Mutating a nanobody against a phage head-tail adaptor

The target is a phage head-tail adaptor, with this sequence: MKAPHFNRKLVLEAPQRVSDGAGGFSEVWQALGVIWGEVLPRGAGREVEASELKLKITVRATPQGAPSRPTAAMRFRDVERLYRIEAVTEAEAAGRYLVCFAKEEVGA

The starting nanobody, numbered sequentially rather than by an antibody scheme, is: QLQLVESGGGLVQAGGSMRLSCAASGSISDYFMGWHRQAPGKQRELVAAIFDGSTWYDDSVKGRFTISRDNTKNTVYLQMNSLKVEDTAVYYCARSEELFGDGYDYWGQGTQVTVSS

Modelled complex:
Amino acid sequence: MKAPHFNRKLVLEAPQRVSDGAGGFSEVWQALGVIWGEVLPRGAGREVEASELKLKITVRATPQGAPSRPTAAMRFRDVERLYRIEAVTEAEAAGRYLVCFAKEEVGA
Amino acid sequence: QLQLVESGGGLVQAGGSMRLSCAASGSISDYFMGWHRQAPGKQRELVAAIFDGSTWYDDSVKGRFTISRDNTKNTVYLQMNSLKVEDTAVYYCARSEELFGDGYDYWGQGTQVTVSS
């Protein structure tokens, strides 16, 4: 594969459930780290609903077990844009890159 | 090289309050800034961190400590309320690109906080 162009500064965030004091929980997003990535659109197949944009986001692999390694439960923040991660795979046998399949969320 | 200088520590009675400051010699706006503490005989532990308005607190201080930052002054603050004897430690300010892990790469010299009963 061609070498990725890591030109987007992304903030990796993980969800946290926080008690609302009334027996319920709200979800807040905790910033975990800054990571540079290549963000490419994925148009294909079944058409994307107006509220969804599918993305392929490539980053350098952090070590297994590292707190800032992306997972499917997390999201990337690109300034005002939010990319919810749906799946993560290693791009090559050497494990130098992670490919994060994500969708852009509309609104907060 | 970035330099971090902590101030505001001292002696305080249990139940009291204290505010720590961390002055940076350069920009900190694109980084996680964390307050760590080390009690005698214990390992250094992160107690609070801030990045672009996102804050994190260790469970032992949640609800009592508040971290904030003033990017125009390159300064981070830790407001400590309802202090307990177990909060006694040397408090360090540090910078990182990540919240957890070994990424904290610049450290201050520390400021002593002593909480008396």

Nothing here was measured in a lab: every structure and every effect on binding is a model's prediction.

The first mutant is L99I, in the nanobody's CDR3. L99 rests against target Q30 and L32, and its backbone hydrogen-bonds to that of L32. L99I is worth a look, because it is predicted to impair binding severely. The model finds no reliable placement for it. Isoleucine branches closer to the backbone than leucine does, so shape probably matters here as well as hydrophobicity. The starting design remains the current lead.

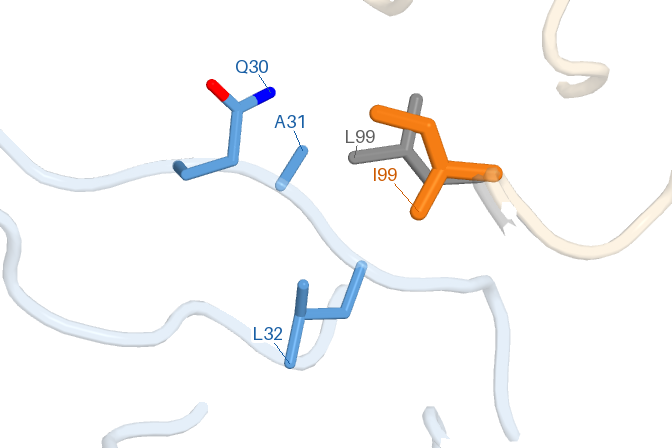
L99I overlaid on the earlier pose, with the old side chain gray, the new one orange, and target Q30, A31 and L32 blue. Here and below, any dashes link polar atoms that lie close in one sampled model; the description keeps to bonds found in a majority of the models.

T55H changes a CDR2 threonine that only grazes target Q30. Its predicted affinity is lower than the current lead's, and its position on the target is uncertain. So slight a contact does not explain the loss.

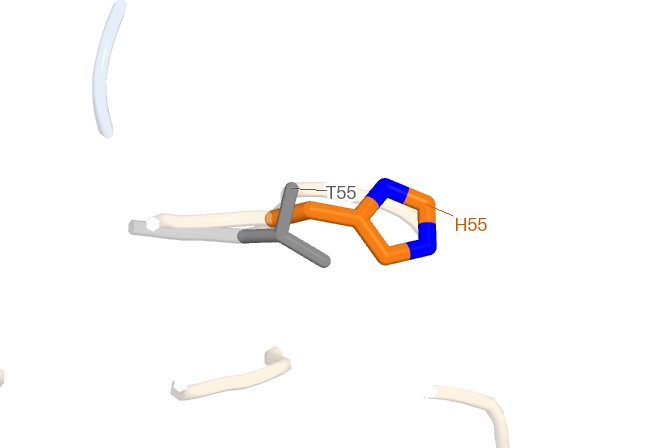
A close-up of T55H, with no target residue near enough to draw.

F32M/F51K/G101I alters all three CDRs. F32 lies on target A31, L32 and G33, F51 covers target V11 and V34, and G101 brushes target P67. For this mutant, modelled binding deteriorates sharply, and no clear complex emerges. A charged lysine beside valines is a plausible cause, but the mutations cannot be judged separately here.

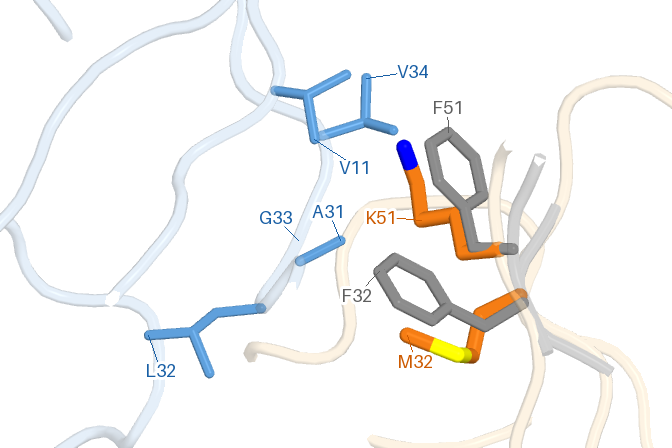
F32M and F51K on the earlier pose, beside target V11, A31, L32, G33 and V34.

L99P returns to the leucine that touches target Q30 and pairs its backbone with target L32. Set against the current lead, its predicted binding is far inferior, with no trustworthy pose. Proline lacks an amide hydrogen and restricts the main chain, either of which could disrupt pairing with a target strand.

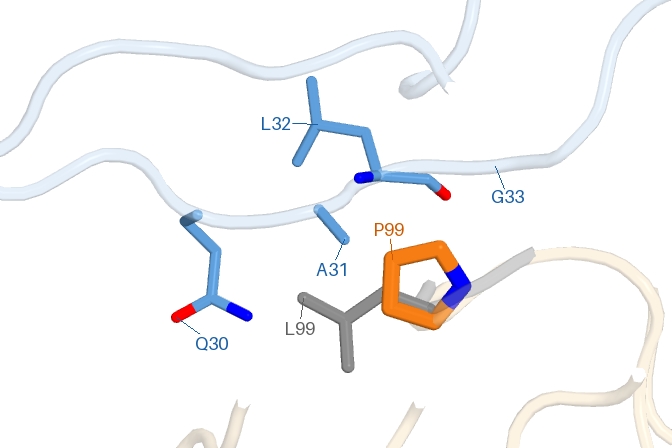
L99P on the earlier pose, with target Q30, A31, L32 and G33.

D30E/D52E lengthens two acidic side chains. D30, in CDR1, forms a salt bridge with target K9, while D52, in CDR2, has no lasting partner. The pair deserves attention, because it is predicted to improve binding. E30 keeps the bridge to K9, and E52 gains one with target R77. Glutamate's extra reach probably helps, though neither mutation is tested alone. This mutant becomes the current lead.

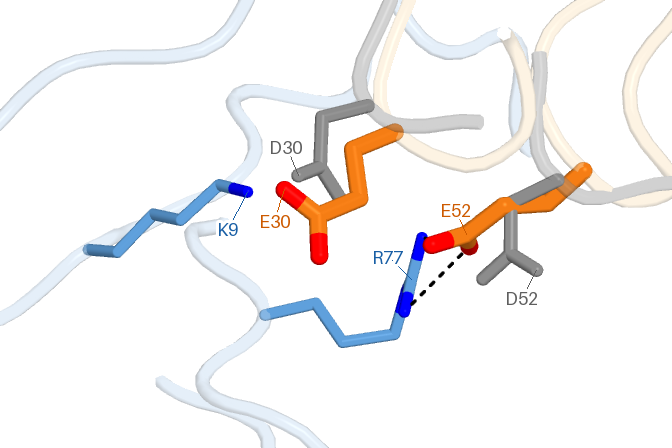
D30E and D52E with target K9 and R77.

F51L/L99G shrinks two hydrophobic residues. In the current lead, F51 touches target V11, A31 and V34, and L99 sits against target Q30 and L32. Computed affinity is much lower, and the binding mode is unresolved. Lost packing at either site could be responsible, as could a looser CDR3 backbone with glycine.

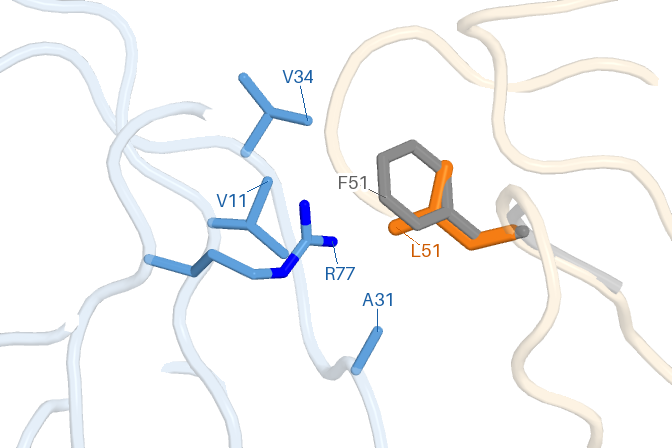
F51L on the earlier pose, near target V11, A31, V34 and R77.

F32A/F51V/E98A replaces the rings that cover target V11 and A31 through V34, along with a CDR3 glutamate that hydrogen-bonds to target S68. Binding is expected to weaken greatly, and the model cannot settle on a complex. The smaller side chains probably leave the hydrophobic patch poorly covered, although each mutation's share is unknown.

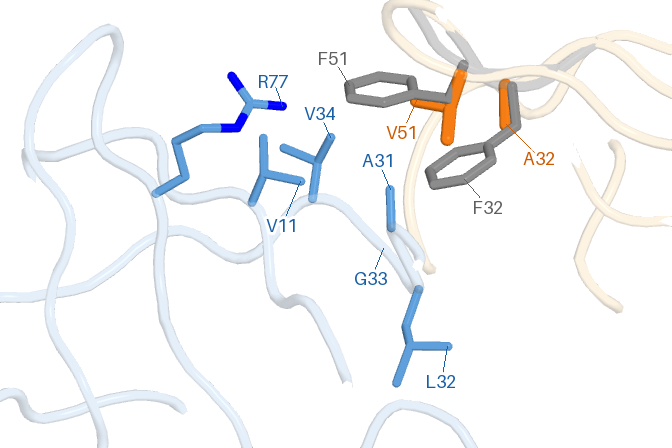
F51V and F32A on the earlier pose, with target V11, A31 through V34, and R77.

E98L changes only that glutamate, the hydrogen-bond partner of target S68. Compared with the current lead, its modelled binding is superior. L98 now packs against S68, which suggests that a well-fitted nonpolar side chain is worth more here than a hydrogen bond from a charged group that must shed water. E98L joins D30E/D52E in the current lead.

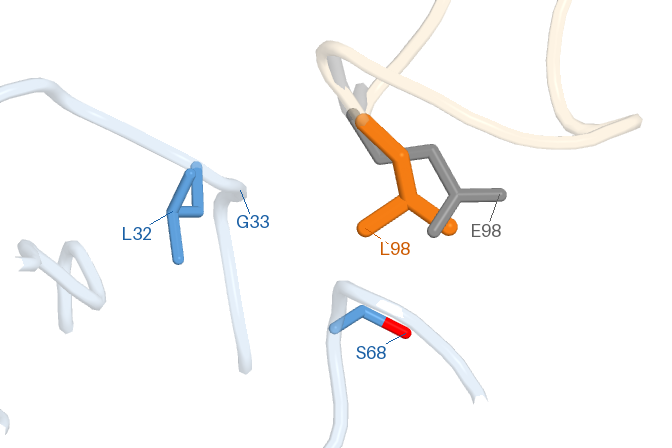
E98L beside target L32, G33 and S68.

E30Y/W56I/L99V alters the acid paired with target K9, the CDR2 tryptophan lying on target Q30, and the leucine against target Q30 and L32. It merits a look, because the predicted effect is a large loss of binding. No dependable pose is found. Tyrosine cannot keep the salt bridge, and the other replacements are smaller and beta-branched, so any of them might contribute.

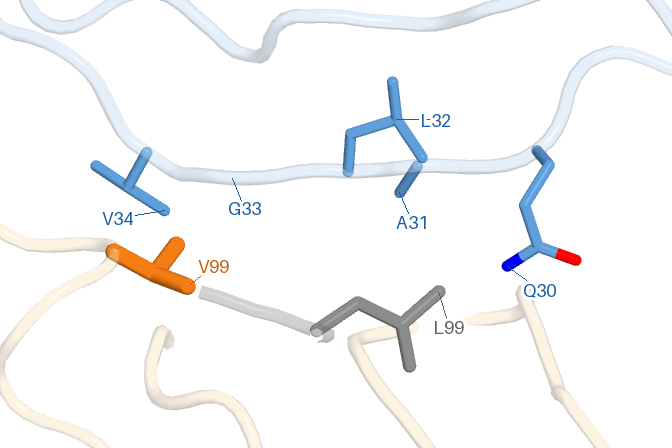
L99V on the earlier pose, alongside target Q30 through V34.

F51Y adds a hydroxyl to the ring that covers target V11 and V34. Predicted affinity is similar to that of the current lead. Y51 keeps those contacts and also touches target A31, so the shared aromatic ring appears to do the work. The current lead keeps F51.

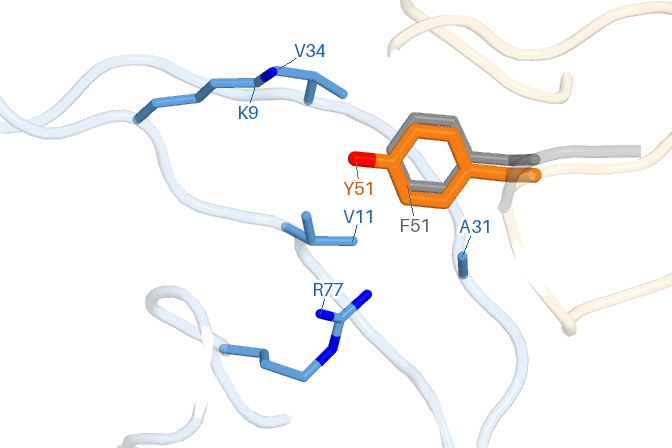
F51Y among target K9, V11, A31, V34 and R77.

S54V replaces a CDR2 serine that hydrogen-bonds to target Q30 and to the backbone of target A31. For this mutant, predicted binding falls steeply, leaving no credible docking position. Valine has no hydroxyl to make those bonds, and its added bulk may also crowd the target strand.

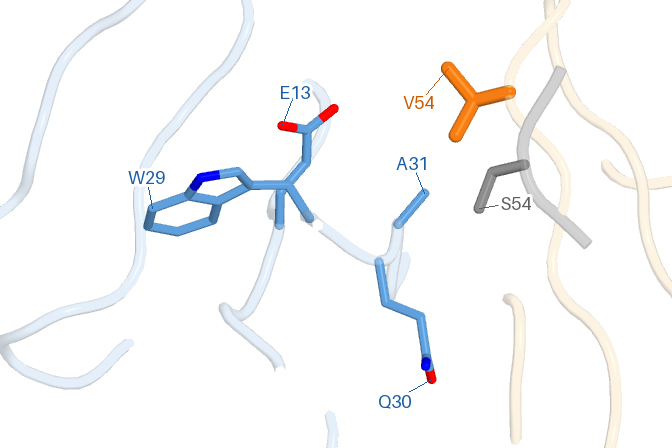
S54V with target E13, W29, Q30 and A31.

S96G/E97L/D102R lies entirely in CDR3. E97 pairs its backbone with that of target V34, while S96 and D102 make no consistent contact. Set against the current lead, the mutant is predicted to bind better. L97 keeps the backbone hydrogen bond and adds side-chain packing on V34, while G96 and R102 still have no stable partner. The hydrophobic contact is a plausible reason, but loop flexibility or charge could also matter. All three mutations pass into the current lead.

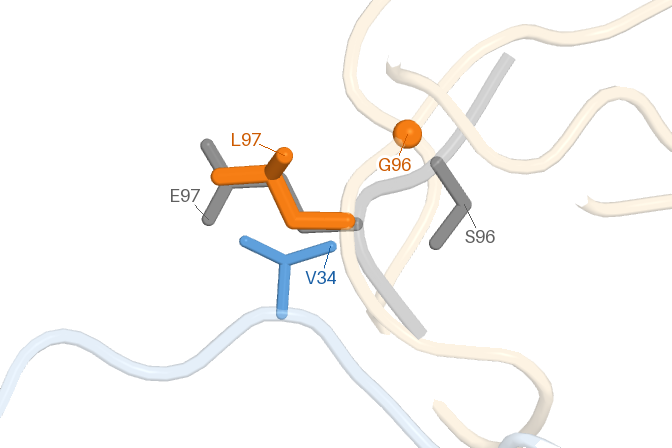
E97L and S96G with target V34.

F32L/S54V changes the ring over target A31, L32 and G33 together with the serine bonded to target Q30 and A31. The combination is of interest because it badly impairs modelled binding. Its pose is uncertain. S54V was already very damaging alone, so this result says little about leucine at position 32.

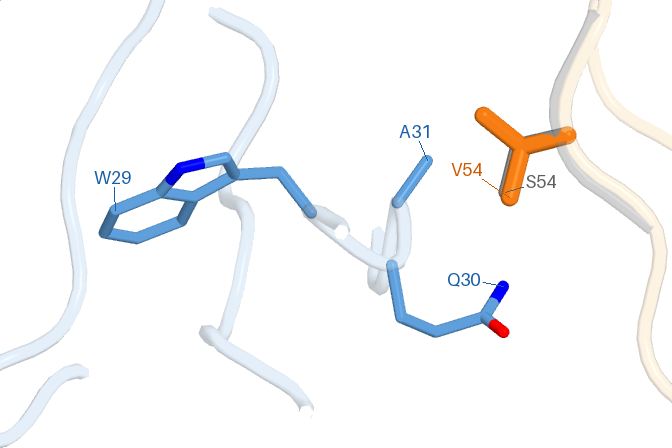
S54V on the earlier pose, next to target W29, Q30 and A31.

W56S removes the large ring that lies against target Q30. Computed affinity is far lower than the current lead's. S56 makes no lasting contact, the nanobody shifts on the target, and its E30 loses the salt bridge to target K9. The tryptophan therefore seems to help orient the whole binder.

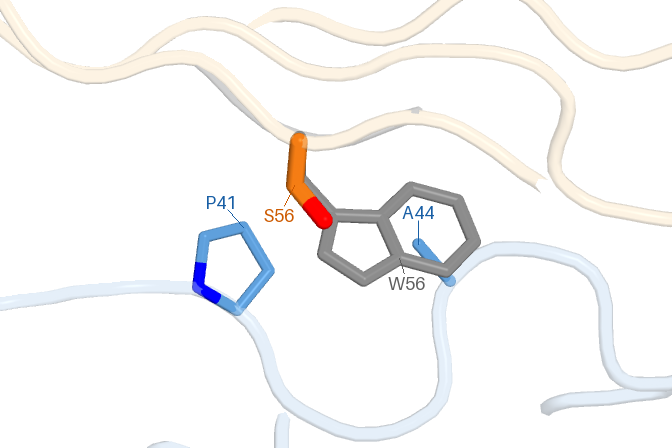
W56S with the old binder laid onto the new pose, near target P41 and A44.

L98I swaps the leucine resting on target S68 for its isomer. Binding is expected to deteriorate. I98 still touches S68 and also reaches target G33, so the contacts alone do not account for the drop. Branching next to the backbone may suit this loop less well, and the current lead keeps L98.

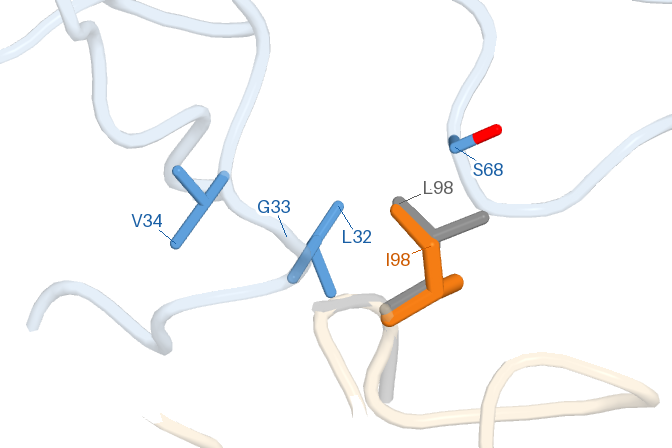
L98I with target L32, G33, V34 and S68.

F51K/S54T alters the ring on target V11 and V34 and the serine bonded to target Q30 and A31. Next to the current lead, its predicted binding is greatly inferior, and no convincing complex forms in the model. Lysine is probably a poor match for the valines. Threonine keeps a hydroxyl but adds a methyl group, whose cost cannot be separated out here.

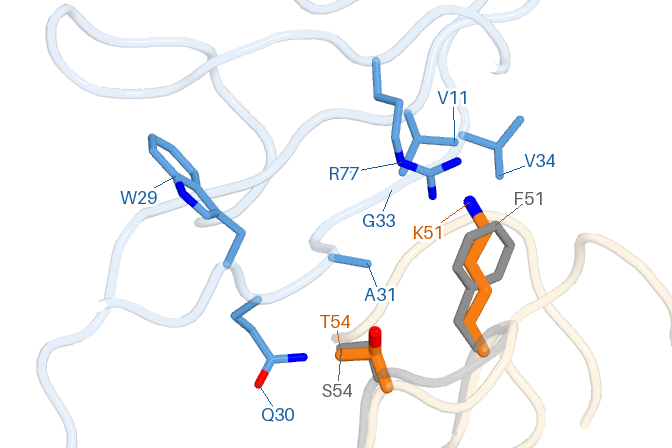
F51K and S54T on the earlier pose, with target residues including V11, Q30, A31 and V34.

F32M, now on its own, replaces the CDR1 ring covering target A31, L32 and G33. It is worth examining, because it is predicted to weaken binding drastically. The model cannot place this mutant with any certainty. Alanine and glycine leave the target strand fairly flat, and a broad ring probably covers it better than a flexible methionine can.

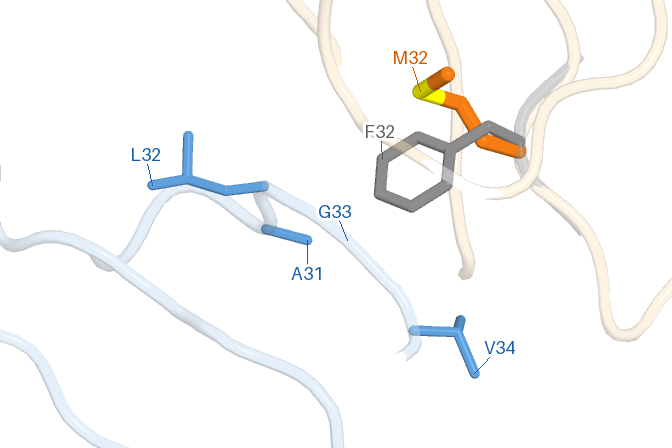
F32M on the earlier pose, over target A31, L32, G33 and V34.

F51D/W56N exchanges the CDR2 aromatics, F51 on target V11 and V34 and W56 on target Q30, for small polar residues. Modelled affinity is much lower than the current lead's, with no well-defined pose. Both rings' packing is presumably lost, and an acid against valines is likely to add a further cost.

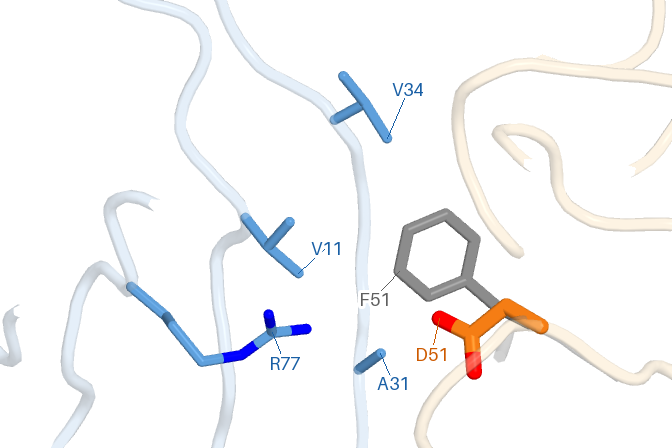
F51D on the earlier pose, facing target V11, A31, V34 and R77.

T55E puts an acid in place of the threonine that skims target Q30. For this mutant, predicted binding stays about the same. E55 likewise only skims Q30, and the contacts do not show why glutamate is tolerated when histidine was not. The current lead keeps T55.

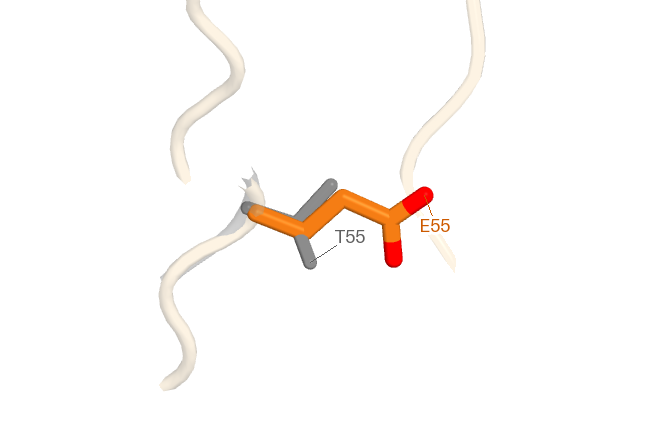
A close-up of T55E, with no target residue near enough to draw.

The best design of the series carries D30E/D52E/S96G/E97L/E98L/D102R. It has a confidently modelled interface and is predicted to bind far better than the start. Its sequence is: QLQLVESGGGLVQAGGSMRLSCAASGSISEYFMGWHRQAPGKQRELVAAIFEGSTWYDDSVKGRFTISRDNTKNTVYLQMNSLKVEDTAVYYCARGLLLFGRGYDYWGQGTQVTVSS

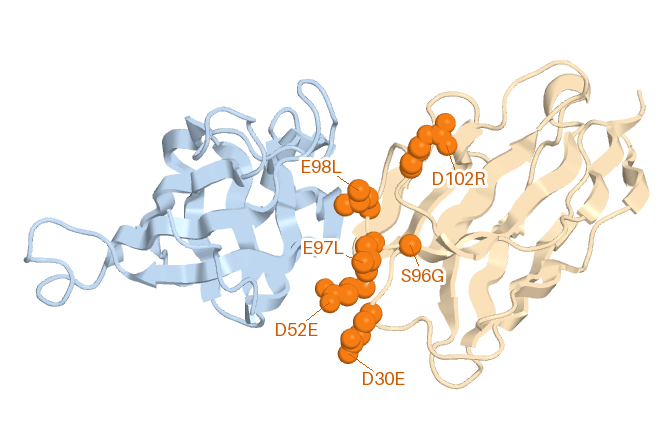
The final complex, with the target pale blue, the binder pale orange, and side chains that differ from the start as orange spheres.

Against this target, the predictions favor a binder that grips the strand from Q30 to V34 with both backbone and side chains. In CDR3, binder positions 97 and 99 pair with the backbones of target V34 and L32. The best design has leucines at 97, 98 and 99, packing on target V34, on S68, and on Q30 and L32 respectively, while binder F100, never varied, rests on target P67. Aromatic rings supply the other packing: F32 over target A31 to G33, phenylalanine or tyrosine at 51 over target V11 and V34, and W56 against target Q30.

For polar contacts, the predictions favor a small serine at binder position 54, bonded to target Q30 and A31, and glutamates at 30 and 52 that reach target K9 and R77. They disfavor isoleucine at binder positions 98 and 99, proline at 99, valine at 54 and histidine at 55. They also argue for keeping the rings at 32, 51 and 56, since every mutant that gives one up, alone or with other mutations, is predicted to bind far worse.